The target is a multi-ubiquitin domain-containing protein from Hyphomicrobiales, possibly a single domain of it: MANPNADTVEIFVNTQPHHVSKGEISHADLVKIAYGVVGEEVRGYSVTYERGPNPDKPDDVLPFGGSIKVKKDMRFDVFPTGRS

The starting binder is a nanobody, numbered sequentially along its chain: QVQLVESGGGLVQAGGSLRLSCAASGNIFVDYLVGWYRQTPGSQRELVATIYIFADGRAGNTNYVDSVKGRFTISGDNAKNTVYLQMSSLKPEDTAVYYCNLELIGTSPDGENNYWGQGTQVTVSS

In silico complex, binder last:
Amino acid sequence: MANPNADTVEIFVNTQPHHVSKGEISHADLVKIAYGVVGEEVRGYSVTYERGPNPDKPDDVLPFGGSIKVKKDMRFDVFPTGRS
Amino acid sequence: QVQLVESGGGLVQAGGSLRLSCAASGNIFVDYLVGWYRQTPGSQRELVATIYIFADGRAGNTNYVDSVKGRFTISGDNAKNTVYLQMSSLKPEDTAVYYCNLELIGTSPDGENNYWGQGTQVTVSS
């Protein structure tokens, strides 16, 4: 049995609540949450967040390949960009 | 630790149907993604379909690769902690070992986020 940290955090992805491990969450994770998409197609999605862990810049873009420490009540917007 | 057991594979004629099952055991406290993958000898495992599962067991979004859209359906049964792949209109090209994958969302302190089953053979004869 994996020994998960008993702590989980609630975040919001496209306004819907989700429960994730305390730690980091990646751009890829958020695309999985919002659309169930994995692999190379993940690159076609944009992620922004609010209420992030850096008090000096709590709202920002989470780029492809990036990760961020998850904080309770973070809000993520995940959307297809069509970037090519 | 999460363990996965696939079942439901077998031999079927083209045009036929099979339902694969992926039963999960262990304690899961976060949202997770279940995926079905398939592999032929000499090739990498390729994604077939995914389903998002909330921490409370409720099923969320599904996704399919183009080659199976309209023929395969992924679904969850929270009461049995099981995910299914219903395969219809099977073609010889669908012949492969099918694997179930479960990925916990987020980085676990233990580093164990990703689990695979042993695989189940699907063979579609012409």

All structures and outcomes described here come from computation, not from experiment.

The first round changes binder Ile105 to Phe in CDR3, and the design ranks far better. Isoleucine lies against target Val20, Lys32 and Ile33, with its backbone hydrogen-bonded to that of target Ser21. Phenylalanine keeps these contacts, reaches target Asp29 and gains a further backbone bond to Ser21. The larger ring probably fills this partly hydrophobic site more completely. This design becomes the template, the best so far, on which further substitutions are made.

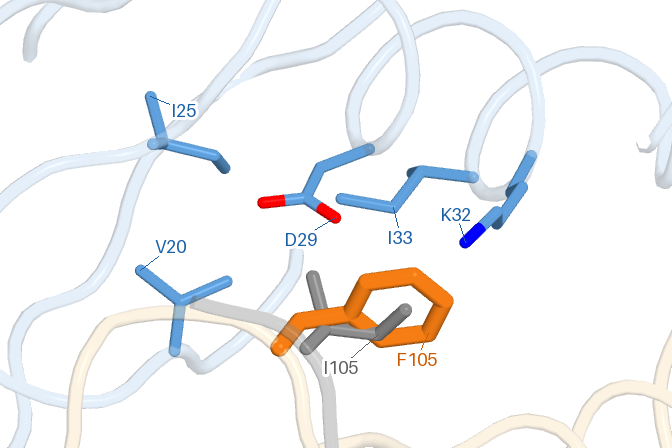
Ile105 to Phe, with the old side chain in gray, the new one in orange and target Val20, Ile25, Asp29, Lys32 and Ile33 in blue. The close-ups each come from a single predicted structure, whose polar contacts are dashed; the discussion ignores those that don't recur across predictions.

Substituting Thr107 to Lys, also in CDR3, leaves the ranking about the same. Threonine hydrogen-bonds to the backbone of target Glu24, whereas lysine only grazes target Ser21, so those bonds appear dispensable. The template keeps Thr107.

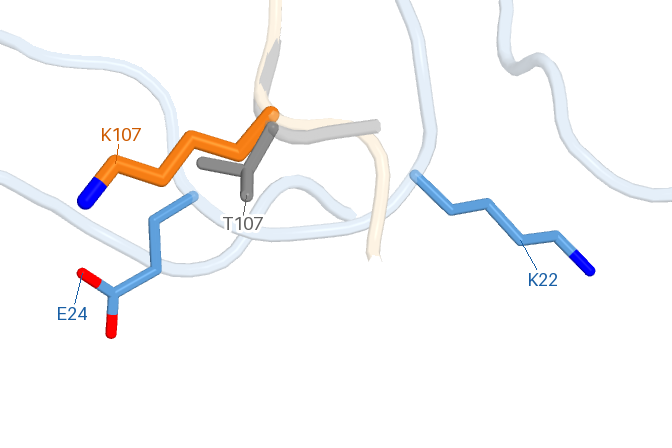
Thr107 to Lys beside target Lys22 and Glu24.

With Phe105 to Tyr, the design ranks far worse. No reliable binding pose is predicted, so contacts cannot be compared. Tyrosine adds only a hydroxyl, which may be too bulky or polar for the site around target Val20 and Ile33. Phe105 stays.

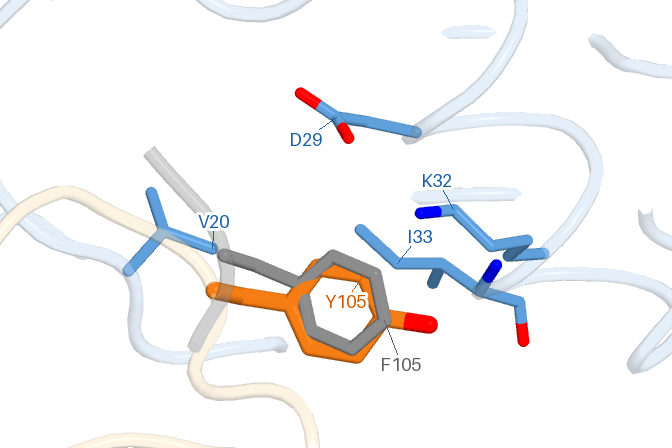
Phe105 to Tyr with target Val20, Asp29, Lys32 and Ile33.

The fourth round, Tyr52 to Ile in CDR2, ranks level with the template and is not kept. Isoleucine still meets target Ile33 but gives up tyrosine's packing and hydrogen bond with target His18. Elsewhere, binder Phe54 gains contact with target Gln16, while binder Asn63 and Phe105 lose interactions with target Tyr35 and Asp29, respectively. The contacts do not explain why these losses are tolerated.

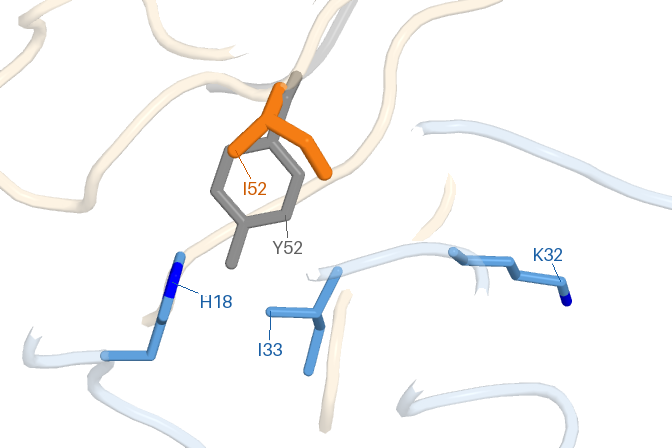
Tyr52 to Ile near target His18, Lys32 and Ile33.

Changing Gly106 to Asn in CDR3 makes the design rank worse. Glycine sits lightly against the target, while asparagine packs against and hydrogen-bonds to target Ser21. However, the neighboring binder Phe105 loses its contact with target Val20 and its backbone pairing with Ser21. The new side chain seems to unseat a more valuable neighbor, and glycine is retained.

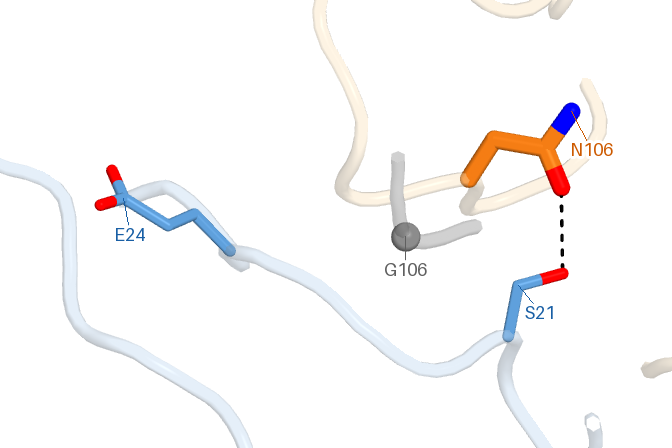
Gly106 to Asn beside target Ser21 and Glu24.

The sixth round combines Asp31 to Tyr in CDR1 with Tyr52 to Leu, and the pair ranks far worse. In the template, both residues hydrogen-bond to target His18, and Asp31 also bonds to the backbone of target His19. The variant has no dependable pose and is dropped. Since position 52 tolerates isoleucine, Tyr31 is the likelier cause, though neither substitution is tested alone.

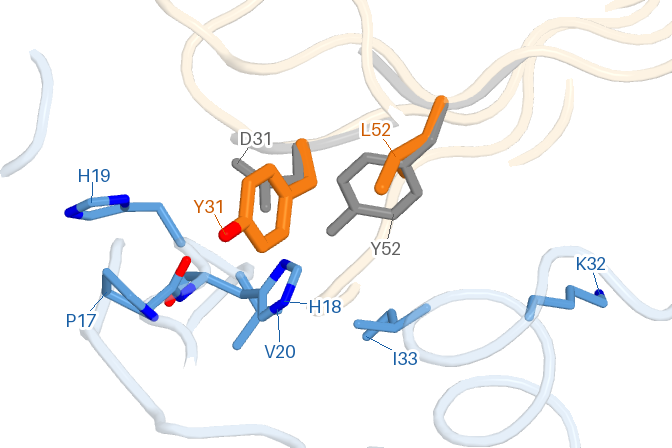
Asp31 to Tyr and Tyr52 to Leu, laid onto the template's pose, with target His18, His19 and Ile33.

Phe54 to Leu in CDR2 ranks far worse, leaving the template unchanged. Phenylalanine rests against target His18, whereas leucine only skims that residue and target Pro17. A broad aromatic ring probably suits the histidine better than a smaller, branched side chain.

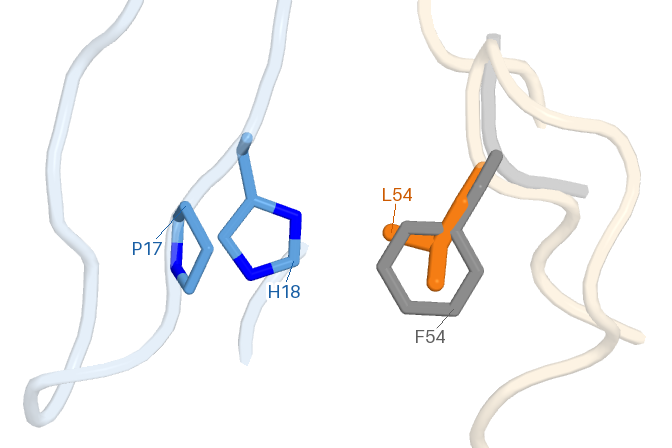
Phe54 to Leu next to target Pro17 and His18.

In CDR1, Phe29 to Leu makes no real difference to the ranking and is not adopted. Packing against target Pro4 gives way to glancing contact with target Asn5 and Thr8, suggesting that the ring contributes little.

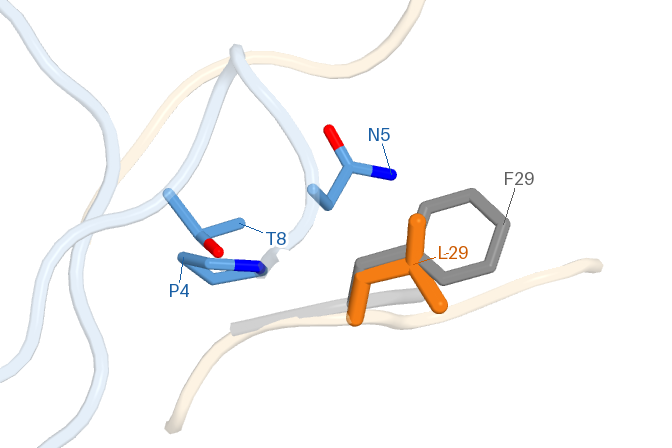
Phe29 to Leu near target Pro4, Asn5 and Thr8.

The ninth round substitutes Gly106 to Ile, and the result ranks far worse. Isoleucine packs against target Ser21, which glycine only brushes, and binder Thr107 trades its backbone pairing with target Glu24 for a bond to Ser21. Losing that pairing is harmless in the second round, so a likelier explanation is that the loop needs glycine's small size or flexibility. Gly106 remains.

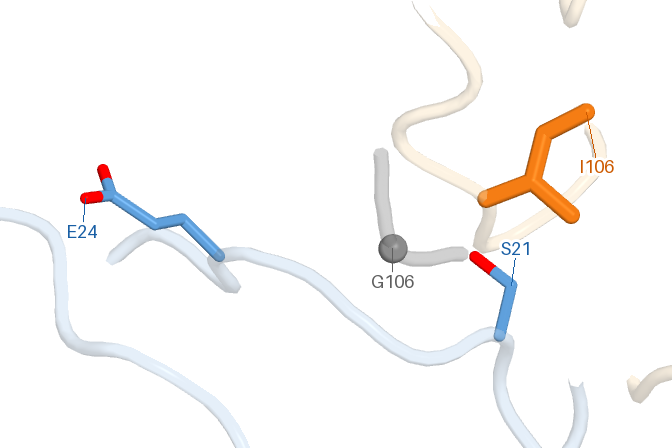
Gly106 to Ile with target Ser21 and Glu24.

After Phe29 to His, the design ranks about the same, and the template stands. The contact moves from target Pro4 to target Asn5, apparently an even exchange.

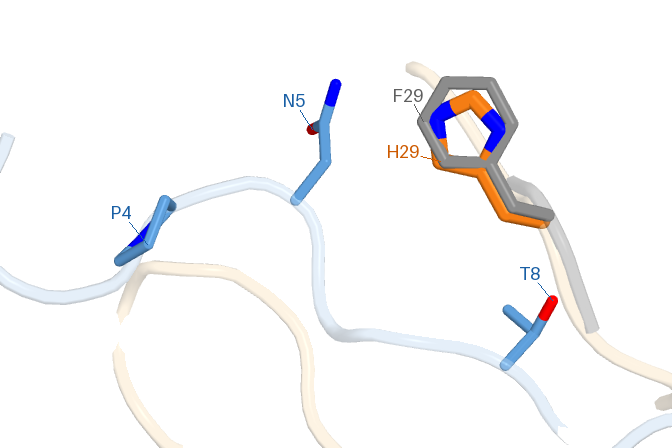
Phe29 to His beside target Pro4, Asn5 and Thr8.

Binder Phe29 to Asp also ranks on a par with the template and is set aside. Aspartate makes only faint contact with target Pro4, Asn5 and Thr8. With aliphatic, aromatic and charged residues all accepted, this position appears peripheral.

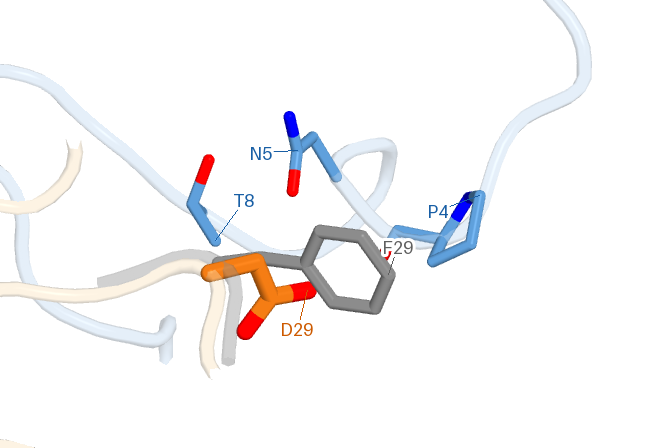
Phe29 to Asp with target Pro4, Asn5 and Thr8.

The twelfth round changes binder Leu33 to Phe in CDR1, and the design ranks better. Leucine packs only against target Lys32, while phenylalanine also reaches target Gly36 and Val38. Binder Asn63 gains a hydrogen bond to the Gly36 backbone. This wider coverage seems to outweigh the packing lost between binder Leu47 and target Val38, and between binder Glu103 and target Lys32. The template now carries Phe33 and Phe105.

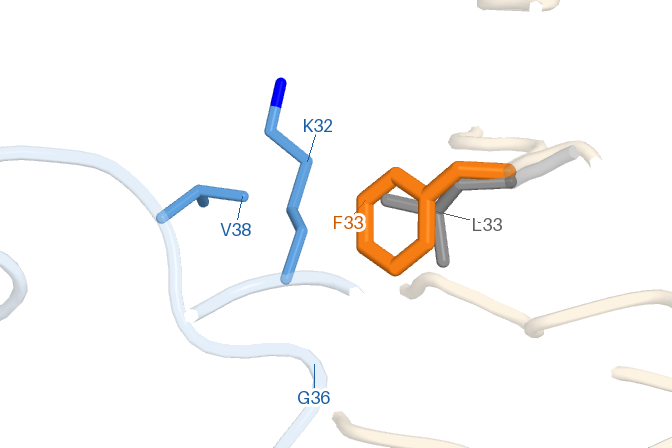
Leu33 to Phe near target Lys32, Gly36 and Val38.

Made together, Asp31 to Glu and Phe33 to Trp rank far worse and are discarded. Glutamate preserves aspartate's contacts with target His18 and His19, but tryptophan keeps only target Lys32, losing Gly36 and Val38. Binder Ala55 also parts from target His19. Tryptophan may be too large, or the longer glutamate may shift the loops; this round cannot separate the two.

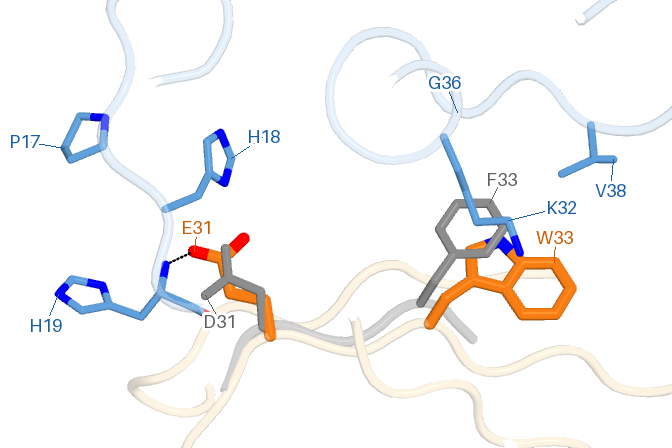
Asp31 to Glu and Phe33 to Trp with target His18, His19, Lys32, Gly36 and Val38.

Phe105 to Gln yields a design that ranks far worse. Glutamine still meets target Val20 and Ile33 but loses target Asp29 and Lys32, and binder Phe33 comes away from target Gly36 and Val38. A flexible polar side chain is probably a poor replacement for the nonpolar ring, which stays in the template.

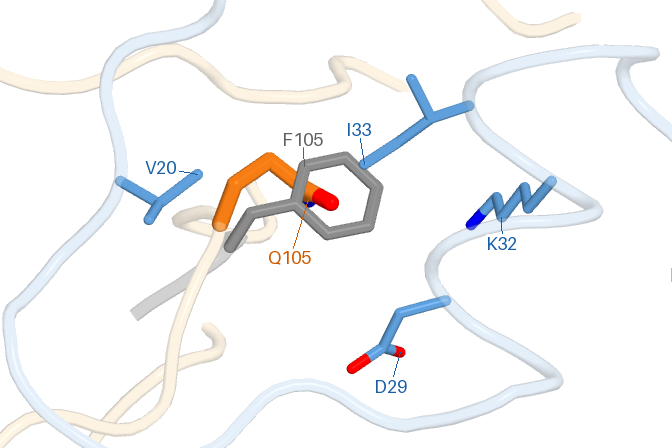
Phe105 to Gln among target Val20, Asp29, Lys32 and Ile33.

The fifteenth round pairs Tyr52 to Ile with Gly106 to Asn, and the design ranks far worse. Ile52 lacks tyrosine's bond to target His18 and scarcely reaches the surface. Asn106 packs against target Ser21, while binder Phe105 again loses its backbone pairing there. On the earlier template, Asn106 alone ranks worse and Ile52 is neutral, so asparagine probably contributes but may not account for the whole drop. Neither is kept.

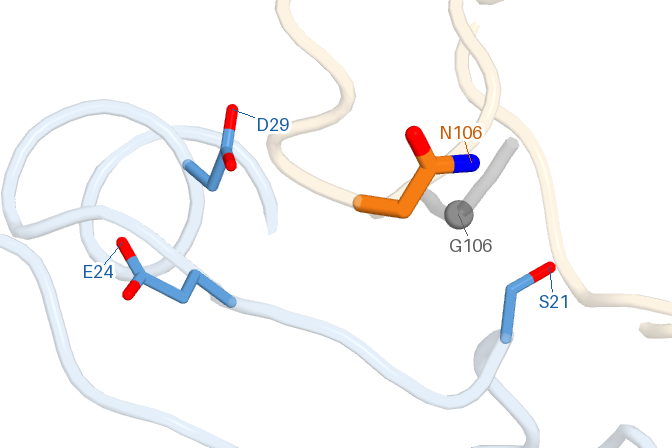
Gly106 to Asn near target Ser21, Glu24 and Asp29.

With Val30 to Met in CDR1 and Thr107 to His in CDR3, the design ranks better. Methionine keeps valine's contacts with target Thr8 and Val20 and exchanges target His19 for Ser21. Thr107 only grazes Ser21 in this template, whereas histidine pairs its backbone with that of target Glu24 and hydrogen-bonds to target Asp29. The gain could reflect methionine's longer reach, the new polar bonds or both, and both substitutions are carried forward.

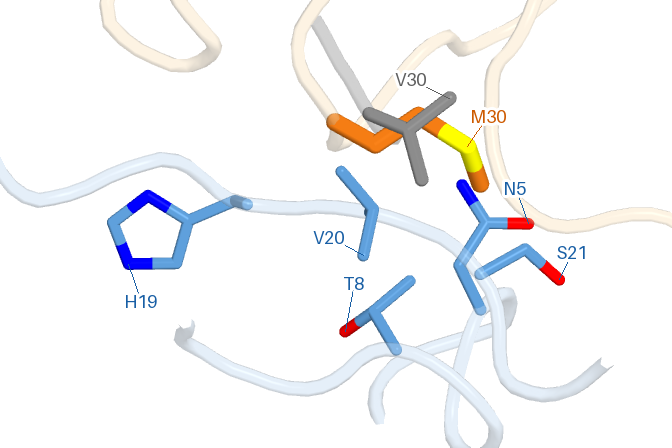
Val30 to Met with target Asn5, Thr8, His19, Val20 and Ser21.

This design, with Met30, Phe33, Phe105 and His107, is the best overall. It ranks far better than the starting nanobody, and its interface is predicted with confidence: QVQLVESGGGLVQAGGSLRLSCAASGNIFMDYFVGWYRQTPGSQRELVATIYIFADGRAGNTNYVDSVKGRFTISGDNAKNTVYLQMSSLKPEDTAVYYCNLELFGHSPDGENNYWGQGTQVTVSS

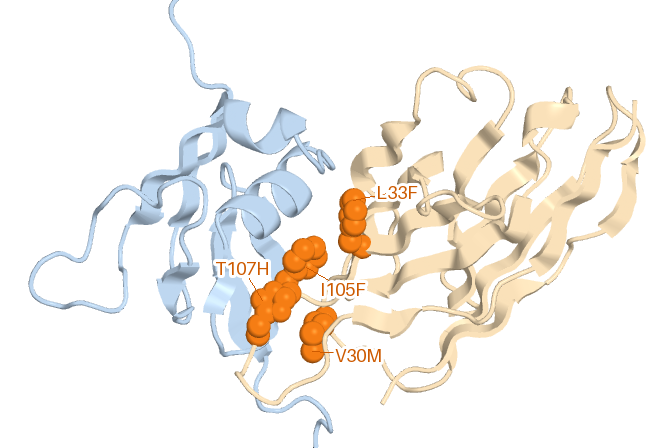
The final complex, with the target in pale blue, the binder in pale orange and the side chains that differ from the start as orange spheres.

Against this target, the predictions favor a binder built around three phenylalanines: Phe105 against target Val20, Asp29, Lys32 and Ile33; Phe33 across target Lys32, Gly36 and Val38; and Phe54 against target His18. They also favor glycine at binder position 106, and Met30 with His107 as a pair. The modelled polar support comes from binder Asp31 bonding to target His18 and His19, and from contacts whose residues are never substituted: framework Asn61 and Asn63 bond to the target backbone, and binder Glu103 forms a salt bridge with target Lys32.

Binder position 29 accepts varied side chains, and position 52 tolerates isoleucine as a lone substitution. The predictions disfavor tyrosine or glutamine at 105, leucine at 54, and asparagine or isoleucine at 106, even though these last two add contacts of their own. They likewise argue against Tyr31 with Leu52 and Glu31 with Trp33, each assessed only as a pair.